# Minibinder design against a Paenibacillus FUR family regulator

The target is a FUR family transcriptional regulator from Paenibacillus, possibly a single domain of the full protein.

Target sequence: MTILLKDASQAMVRSGTRMTAQRQLILEYLFEKLSHPSAEEIHKAIYKDYPKVVSITTIYNNLRTLKELGLVREFYLLNSGVARYDIRLGHHHHLVCGECGRIEDWLGPAPSPVQPGAPLGDHGFLPESFTMEIRGTCQSCANSGGKAQPRAV

Starting minibinder, 89 residues: DYWEYVLKDRMEHFAMKVLLIFFRALNSGDAKAFKKELKKAEASFNSELANLAKSLTPEQKKEMAKRVKKFGKEMKELIKEFLEEIKKQ

This is the structural model for those sequences.
């Protein structure tokens, strides 16, 4: 964990790549204000608070740089063409609420027999990693029975 | 156990917060601001640990304390390196 953060910080300092104010703002929204957003969602959220400070093109360019630095992960939900971004750098799985579209990280153990480095049963394939998307109903939606804000998938 | 995953998540969250505080301070060259914001993040993290500990058995608290101590040593070294880098600005 801290080794990954140390490597990212050192790579940024040593390469001469500087953290611009716009790039810092994007990271802060990813970490503190948004959950698994698309680039358009990031733009909308920043524009609401700071009109005209950051263009959608600037957001795409900075997300590419942050991904290259290892500070942001890009992913897609199943059957979605919309890229989403996550500041959590470790491998993890997602819970997707079918009612409100909320995306959460699964914190617990992977509910899967797949063991990295061990052959898959009789098949013999040697898995190195896997990712799961678990779809269902979040506790908020299950408890309230009320409407939630739809989210683009 | 579930508390172990919660502890890991809170440790990762704290480490990321420290990194973001470092980047902001690096841009300004302001080591005093880094220390101020770090103190706030540490207080919030310690509060979260105290809340987590309320639901634990004495045996689990002992294991949690061991893991937190190890994490604290790792974070101390990282923070020292961050301060040195900020002062170079």
């Amino acid at each position: 964990m801290t080794i990954l953060l140390k490597d990212a910080s050192q790579a940024m300092v040593r390469s001469g790549t500087r953290m611009t104010a716009q790039r810092q703002l994007i990271l802060e929204y990813l970490f503190e204000k948004l959950s698994h957003p698309s680039a358009e969602e990031i733009h909308k959220a920043i524009y609401k608070d700071y009109p005209k400070v950051v263009s959608i093109t600037t957001i795409y360019n900075n997300l590419r740089t942050l991904k290259e630095l290892g500070l942001v992960r890009e992913f897609y939900l199943l059957n979605s063409g919309v890229a989403r971004y996550d500041i959590r750098l470790g491998h993890h799985h997602h819970l997707v609420c079918g009612e409100c579209g909320r995306i959460e990280d699964w914190l617990g153990p992977a509910p899967s027999p797949v063991q990295p480095g061990a052959p898959l049963g009789d098949h013999g394939f040697l898995p190195e990693s896997f990712t799961m998307e678990i779809r269902g109903t979040c506790q908020s939606c299950a408890n309230s029975g009320g409407k939630a804000q739809p989210r683009a998938v | 156990d579930y508390w172990e995953y919660v502890l890991k998540d809170r440790m990762e969250h704290f480490a990321m917060k420290v990194l973001l505080i470092f980047f902001r301070a690096l841009n300004s060259g302001d080591a005093k601001a880094f220390k101020k914001e770090l103190k706030k993040a540490e207080a919030s993290f310690n509060s979260e640990l105290a809340n987590l500990a309320k639901s634990l058995t004495p045996e689990q608290k002992k294991e949690m304390a061991k893991r937190v101590k190890k994490f604290g040593k790792e974070m101390k070294e990282l923070i020292k390196e961050f301060l040195e880098e900020i002062k170079k600005q």

The site on the target includes a nonpolar patch around Met12, Met19, Leu27 and Leu71, a helix face carrying Gln24, Glu28, Phe31 and Glu32, the N-terminal helix, and loops around Arg88 and Leu107. The binder meets it mainly through helix 1, with support from helix 3. All structures and binding outcomes here are predicted rather than measured. Each step modifies the current lead, the best design so far.

## Helix 1 and the target's Met19 patch

Step 1 combines Tyr5→Gln and Arg24→Glu. In the starting binder, Tyr5 lies against target Leu107, Gly108 and Pro109, and Arg24 forms a salt bridge with target Glu28. Predicted binding is reduced, and the starting design stays. No reliable pose emerges, though an acid facing Glu28 and the loss of the aromatic ring are both plausible costs.

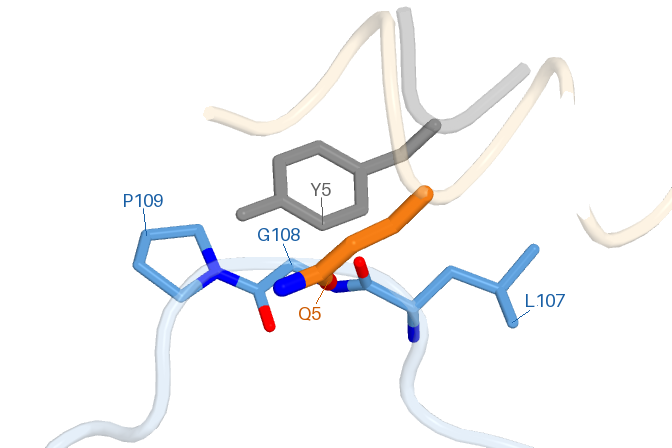
Tyr5→Gln beside target Leu107, Gly108 and Pro109, with the old side chain gray, the new one orange and target residues blue. Each close-up shows one of several predicted models, with close polar atoms joined by dashes; some don't hold up in repeat predictions, and the text doesn't count them.

Step 2 makes Tyr5→Lys at the same loop contact and Phe23→Glu, replacing a ring that touches target Met12, Met19 and Leu71. The variant is far inferior by the score and is dropped. It cannot be placed with confidence, but burying a charge among nonpolar side chains is a likely penalty.

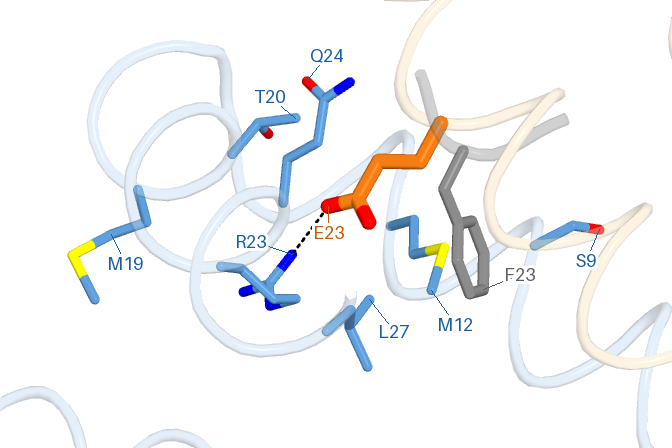
Phe23→Glu among target Met12, Met19, Arg23 and Leu27.

Step 3 tries His13→Phe, opposite target Phe31, and Phe23→Trp in the nonpolar patch. Predicted binding is essentially unchanged, so neither is kept. Binder Phe13 still meets Phe31, while the tryptophan reaches further, to target Leu66 and Leu69, and hydrogen-bonds to the backbone of target Thr17. Salt bridges to target Arg88 and Glu28 are lost, perhaps cancelling the extra packing.

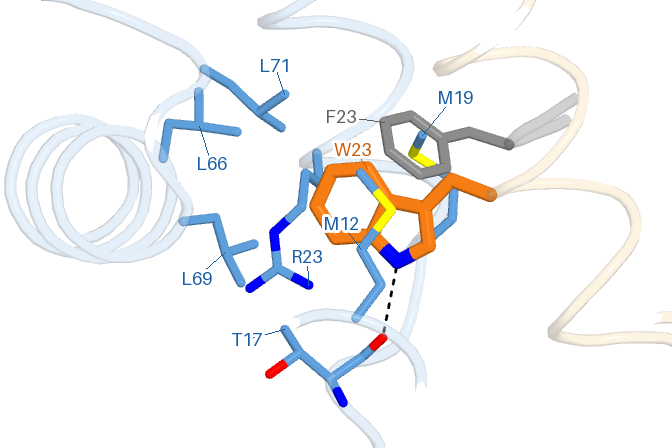
Phe23→Trp with target Met12, Thr17, Met19, Leu66, Leu69 and Leu71.

Step 4 pairs Tyr5→Lys, at the target's Leu107 loop, with Asn27→Leu. The asparagine touches target Met19 and hydrogen-bonds to its backbone. The modelled interaction gets stronger, and this becomes the current lead. Binder Leu27 rests on target Met19, Thr20 and Gln24, whereas Lys5 only grazes its loop, so the leucine's broader packing is the likelier source. Tolerance of Lys5 here also points to binder Glu23 as the main problem in step 2.

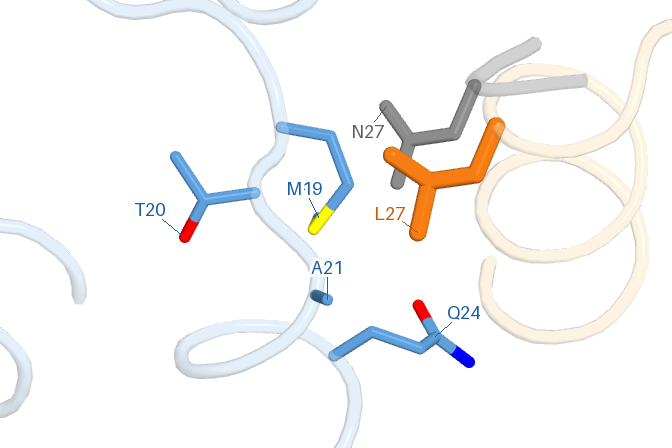
Asn27→Leu beside target Met19, Thr20, Ala21 and Gln24.

## The target's loops and N-terminal helix

Step 5 introduces Lys5→Tyr, His13→Arg and Ala25→Gly. The lysine skims target Leu107 and Gly108, the histidine touches target Phe31, and the alanine has no stable partner. The trio outperforms the current lead in silico and is carried forward. Binder Tyr5 again covers target Leu107 through Pro109, Arg13 keeps the Phe31 contact despite sitting near the like-charged target Arg88, and Gly25 has no steady contact. Restored loop packing probably helps, but no substitution is isolated.

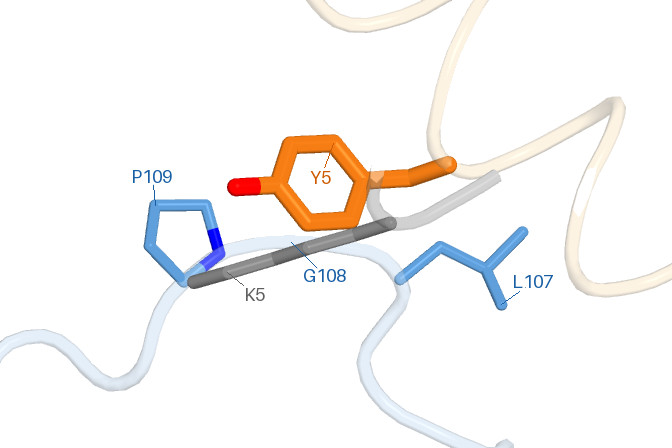
Lys5→Tyr at target Leu107, Gly108 and Pro109.

Step 6 applies Phe23→Asp and Phe82→Trp. In the current lead, Phe23 contacts target Met19, Leu27 and Leu71, while binder Phe82 has no steady contact. The pair is predicted to be strongly deleterious. The aspartate pairs with target Arg23 and the tryptophan hydrogen-bonds to target Ser9, but salt bridges to target Glu28 and Glu32 disappear. One new ion pair probably cannot repay stripping water from a carboxylate in this patch.

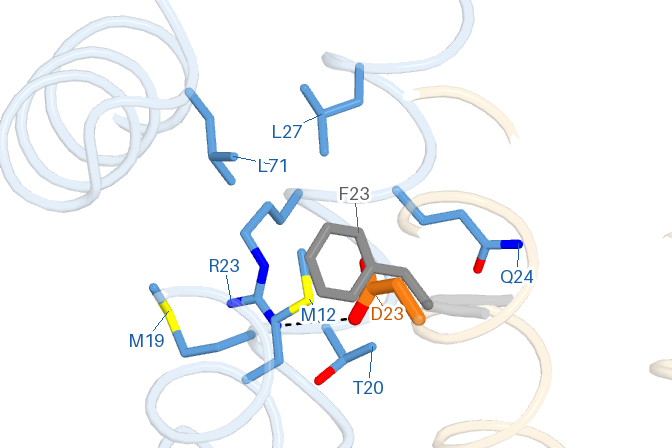
Phe23→Asp with target Met12, Met19, Arg23, Leu27 and Leu71.

Step 7 brings Tyr2→Ala, Ala15→Glu and Arg24→Glu. The first two residues brush target Leu107 and Leu89 respectively, and the arginine pairs with target Glu28. Predicted binding is greatly reduced. Binder Glu15 hydrogen-bonds to target Thr2 and binder Glu24 touches target Gln24, but the pose shifts, taking binder Arg13 and Lys17 off target Phe31. Charge reversal at position 24, shared with step 1, is a reasonable suspect.

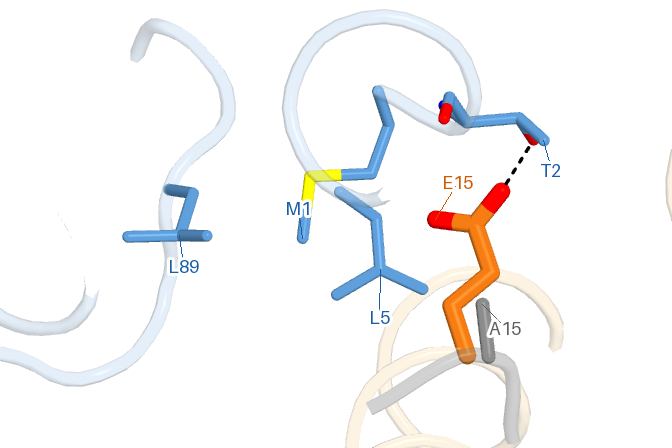
Ala15→Glu near target Met1, Thr2, Leu5 and Leu89.

## The target's Gln24 to Glu32 face

Step 8 makes Arg13→Val and Lys17→Trp. Both old side chains lie on target Phe31, and the lysine also pairs with target Glu32. The modelled interaction gets much weaker. Both replacements still touch Phe31, but the salt bridge is gone, suggesting that nonpolar contact alone serves this acidic face less well than long, basic side chains.

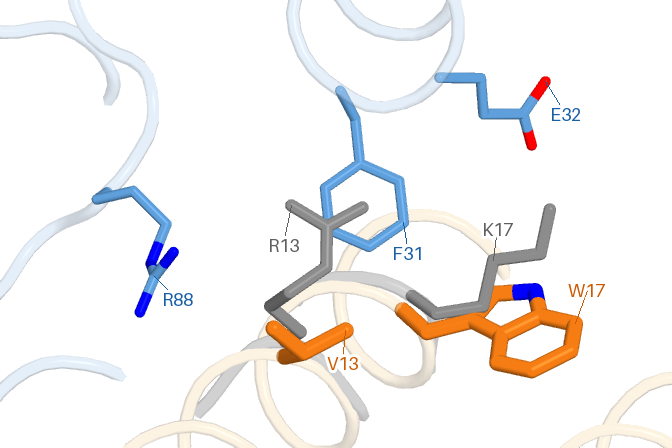
Arg13→Val and Lys17→Trp with target Phe31, Glu32 and Arg88.

Step 9 tests Leu20→Phe and Leu26→Phe. Binder Leu20 sits against target Leu27 and Phe31, with a backbone hydrogen bond to target Gln24; binder Leu26 has no regular partner. By the score, the result is far inferior. The ring at 20 adds target Ile87 and the ring at 26 finds target Val13, but the hydrogen bond is lost, as are salt bridges to target Arg88 and Glu28. The added bulk may keep helix 1 from seating closely.

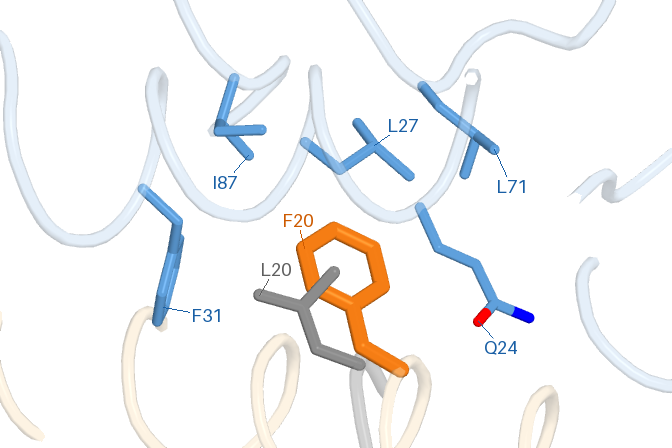
Leu20→Phe among target Gln24, Leu27, Phe31, Leu71 and Ile87.

Step 10 combines Arg13→Phe, Leu27→Asn and Phe82→Met. The arginine meets target Phe31, the leucine covers target Met19, Thr20 and Gln24, and position 82 lacks a steady contact. This variant underperforms badly in silico. Binder Phe13 retains the ring contact, Met82 stays unengaged, and Asn27 trades packing for hydrogen bonds to target Gln24 and the Met19 backbone. Together with step 4, this suggests a preference for leucine, though losing the arginine may also matter.

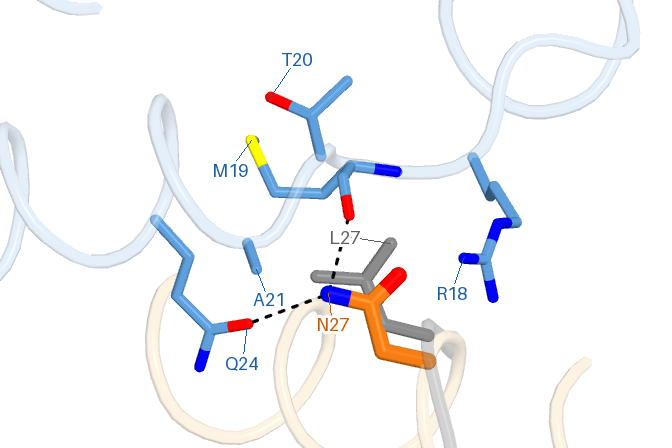
Leu27→Asn beside target Arg18, Met19, Thr20 and Gln24.

## The central interface and its flanks

Step 11 makes Arg13→Ile, opposite target Phe31, and Phe23→Ala, removing the ring from target Met19, Leu27 and Leu71. Predicted binding falls sharply. The alanine touches target Met12 and Met19, and the isoleucine contacts target Arg88 instead of Phe31. Binder Lys17 loses both target Phe31 and Glu32, so disruption of that face may matter as much as the missing ring, or more.

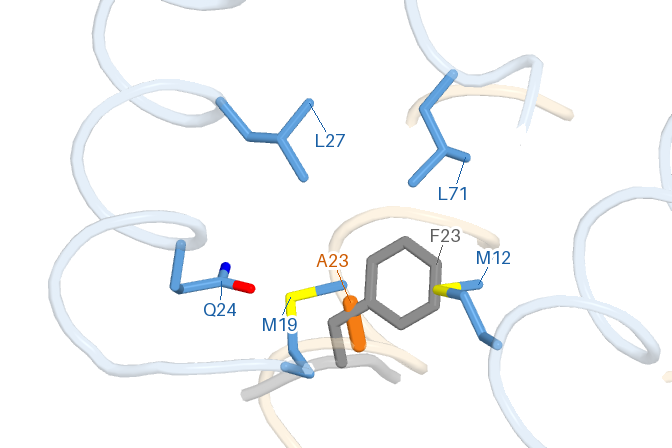
Phe23→Ala with target Met12, Met19, Gln24, Leu27 and Leu71.

Step 12 introduces Leu19→His, where the leucine lightly touches target Leu71, and Leu27→Met, over target Met19, Thr20 and Gln24. The combination is predicted to be highly deleterious. The methionine keeps the same partners and the histidine hydrogen-bonds to target Ser9 beside Met12, while binder Phe23 leaves target Leu71. A polar ring may suit this spot poorly, but the contacts do not clearly explain so large a drop.

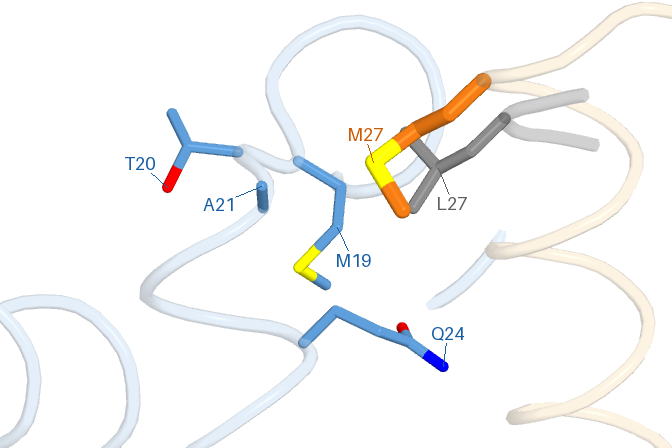
Leu27→Met next to target Met19, Thr20, Ala21 and Gln24.

Step 13 applies Phe22→Tyr and Leu78→Tyr, at positions with no persistent target contact in the current lead. A much weaker modelled interaction results. Binder Tyr22 remains unengaged and Tyr78 reaches target Met1, Leu5 and Lys6, but binder Phe23 and Leu27 lose part of their packing. The gain on helix 3 seems to come at the expense of helix 1.

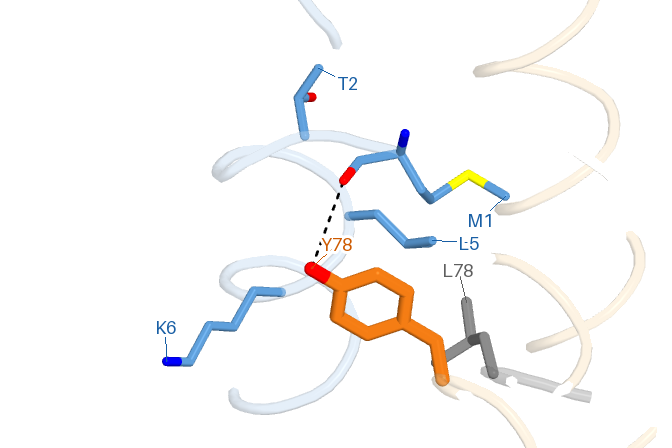
Leu78→Tyr with target Met1, Thr2, Leu5 and Lys6.

Step 14, still working from the step 5 design, pairs Met16→Tyr with Phe23→Gly. The methionine contacts target Phe31, Ile87 and Leu89, and the phenylalanine contacts target Met19, Leu27 and Leu71. Predicted binding is improved, and both substitutions enter the current lead. The tyrosine keeps the methionine's partners and adds a hydrogen bond to the backbone of target Leu71. The glycine makes little contact, but binder Leu19 now settles on target Ser9 and Met12. The tyrosine may compensate for the lost ring, or the glycine may let the helix reseat; neither is tested alone.

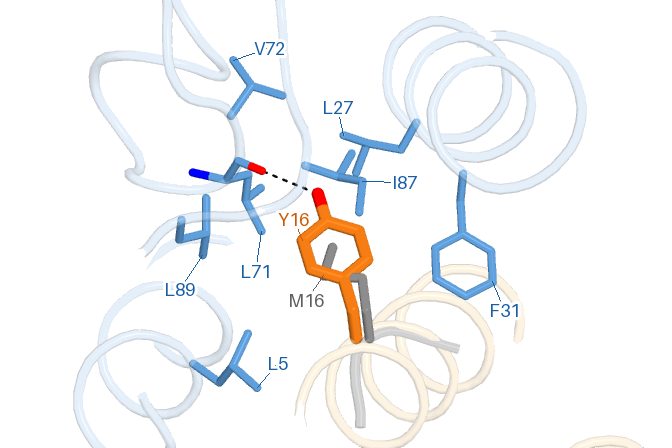
Met16→Tyr among target Phe31, Leu71, Ile87 and Leu89.

Step 15 tries Asp9→Glu, Phe22→Leu and Gly23→Pro. The aspartate pairs with target Arg88 and touches Leu107, the phenylalanine now lies on target Ser9, Met12 and Val13, and the glycine skims the nonpolar patch. The variant underperforms by a wide margin in silico and is discarded. There is no trustworthy pose to inspect, but proline lacks a backbone NH and probably distorts helix 1.

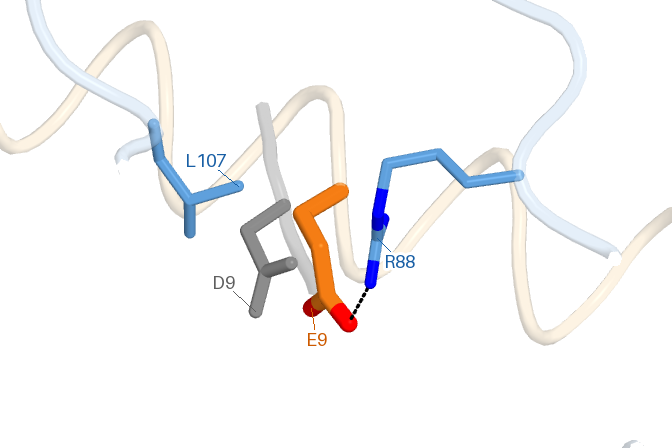
Asp9→Glu beside target Arg88 and Leu107.

Step 16 combines Tyr5→Ser, Glu12→Val and Leu20→Asn. The tyrosine covers the target's Leu107 loop, the glutamate touches target Met1 and pairs with Arg88, and the leucine meets target Leu27 and Phe31. Predicted binding is greatly reduced, and the current lead stands. The serine hydrogen-bonds to the target's Leu107 backbone, the asparagine to target Glu32, and the valine retains only Met1. These bonds apparently cannot replace the lost packing and salt bridges, including that of binder Lys17.

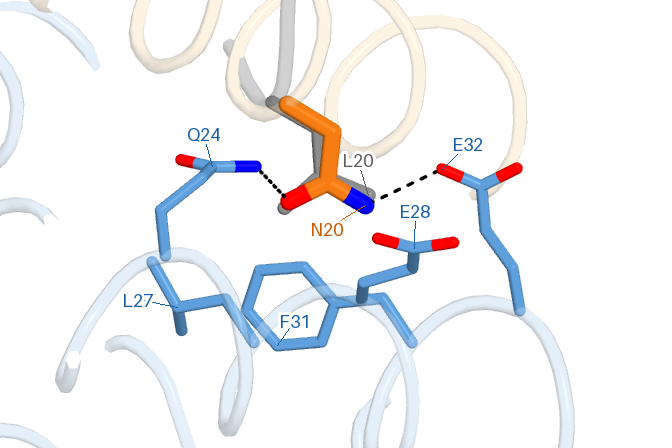
Leu20→Asn with target Gln24, Leu27, Glu28, Phe31 and Glu32.

## The whole interface

The best design is that of step 14, carrying His13→Arg, Met16→Tyr, Phe23→Gly, Ala25→Gly and Asn27→Leu. It is far superior to the start by the score, and its interface is predicted with confidence.

Final sequence: DYWEYVLKDRMERFAYKVLLIFGRGLLSGDAKAFKKELKKAEASFNSELANLAKSLTPEQKKEMAKRVKKFGKEMKELIKEFLEEIKKQ

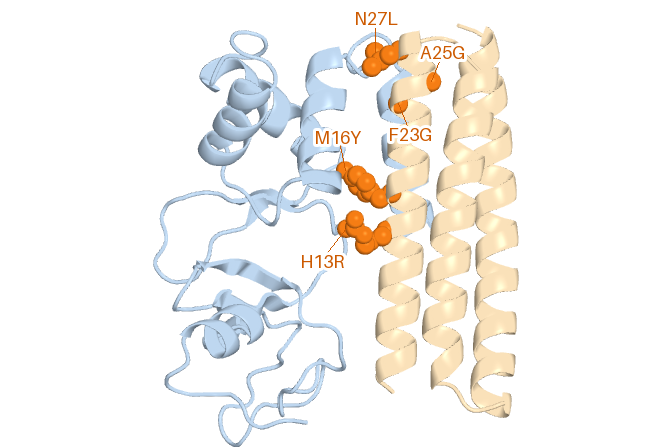
The final complex, with the target pale blue, the binder pale orange and side chains that differ from the start as orange spheres.

The predictions favor a helix with a nonpolar center and matching charges alongside, although substitutions always come in groups, so individual preferences are inferred. Binder Tyr16 and Leu20 pack around target Phe31, with the tyrosine also reaching the target backbone. Binder Leu27 covers target Met19 and Thr20, binder Leu19, Phe22 and Leu26 gather around target Met12, and binder Tyr5 covers the target's Leu107 loop. Helix 3 adds contacts along the target's N-terminal helix.

The favored charges are acids at binder positions 9 and 12 for target Arg88, and bases at 17 and 24 for target Glu32 and Glu28, with Arg13 retained beside target Phe31. Binder position 23 can be aromatic, or glycine when accompanied by Tyr16. The predictions argue against acids or proline at 23, an acid at 24, a bulkier or polar residue at 20, and new peripheral contacts gained at the cost of helix 1's packing and salt bridges.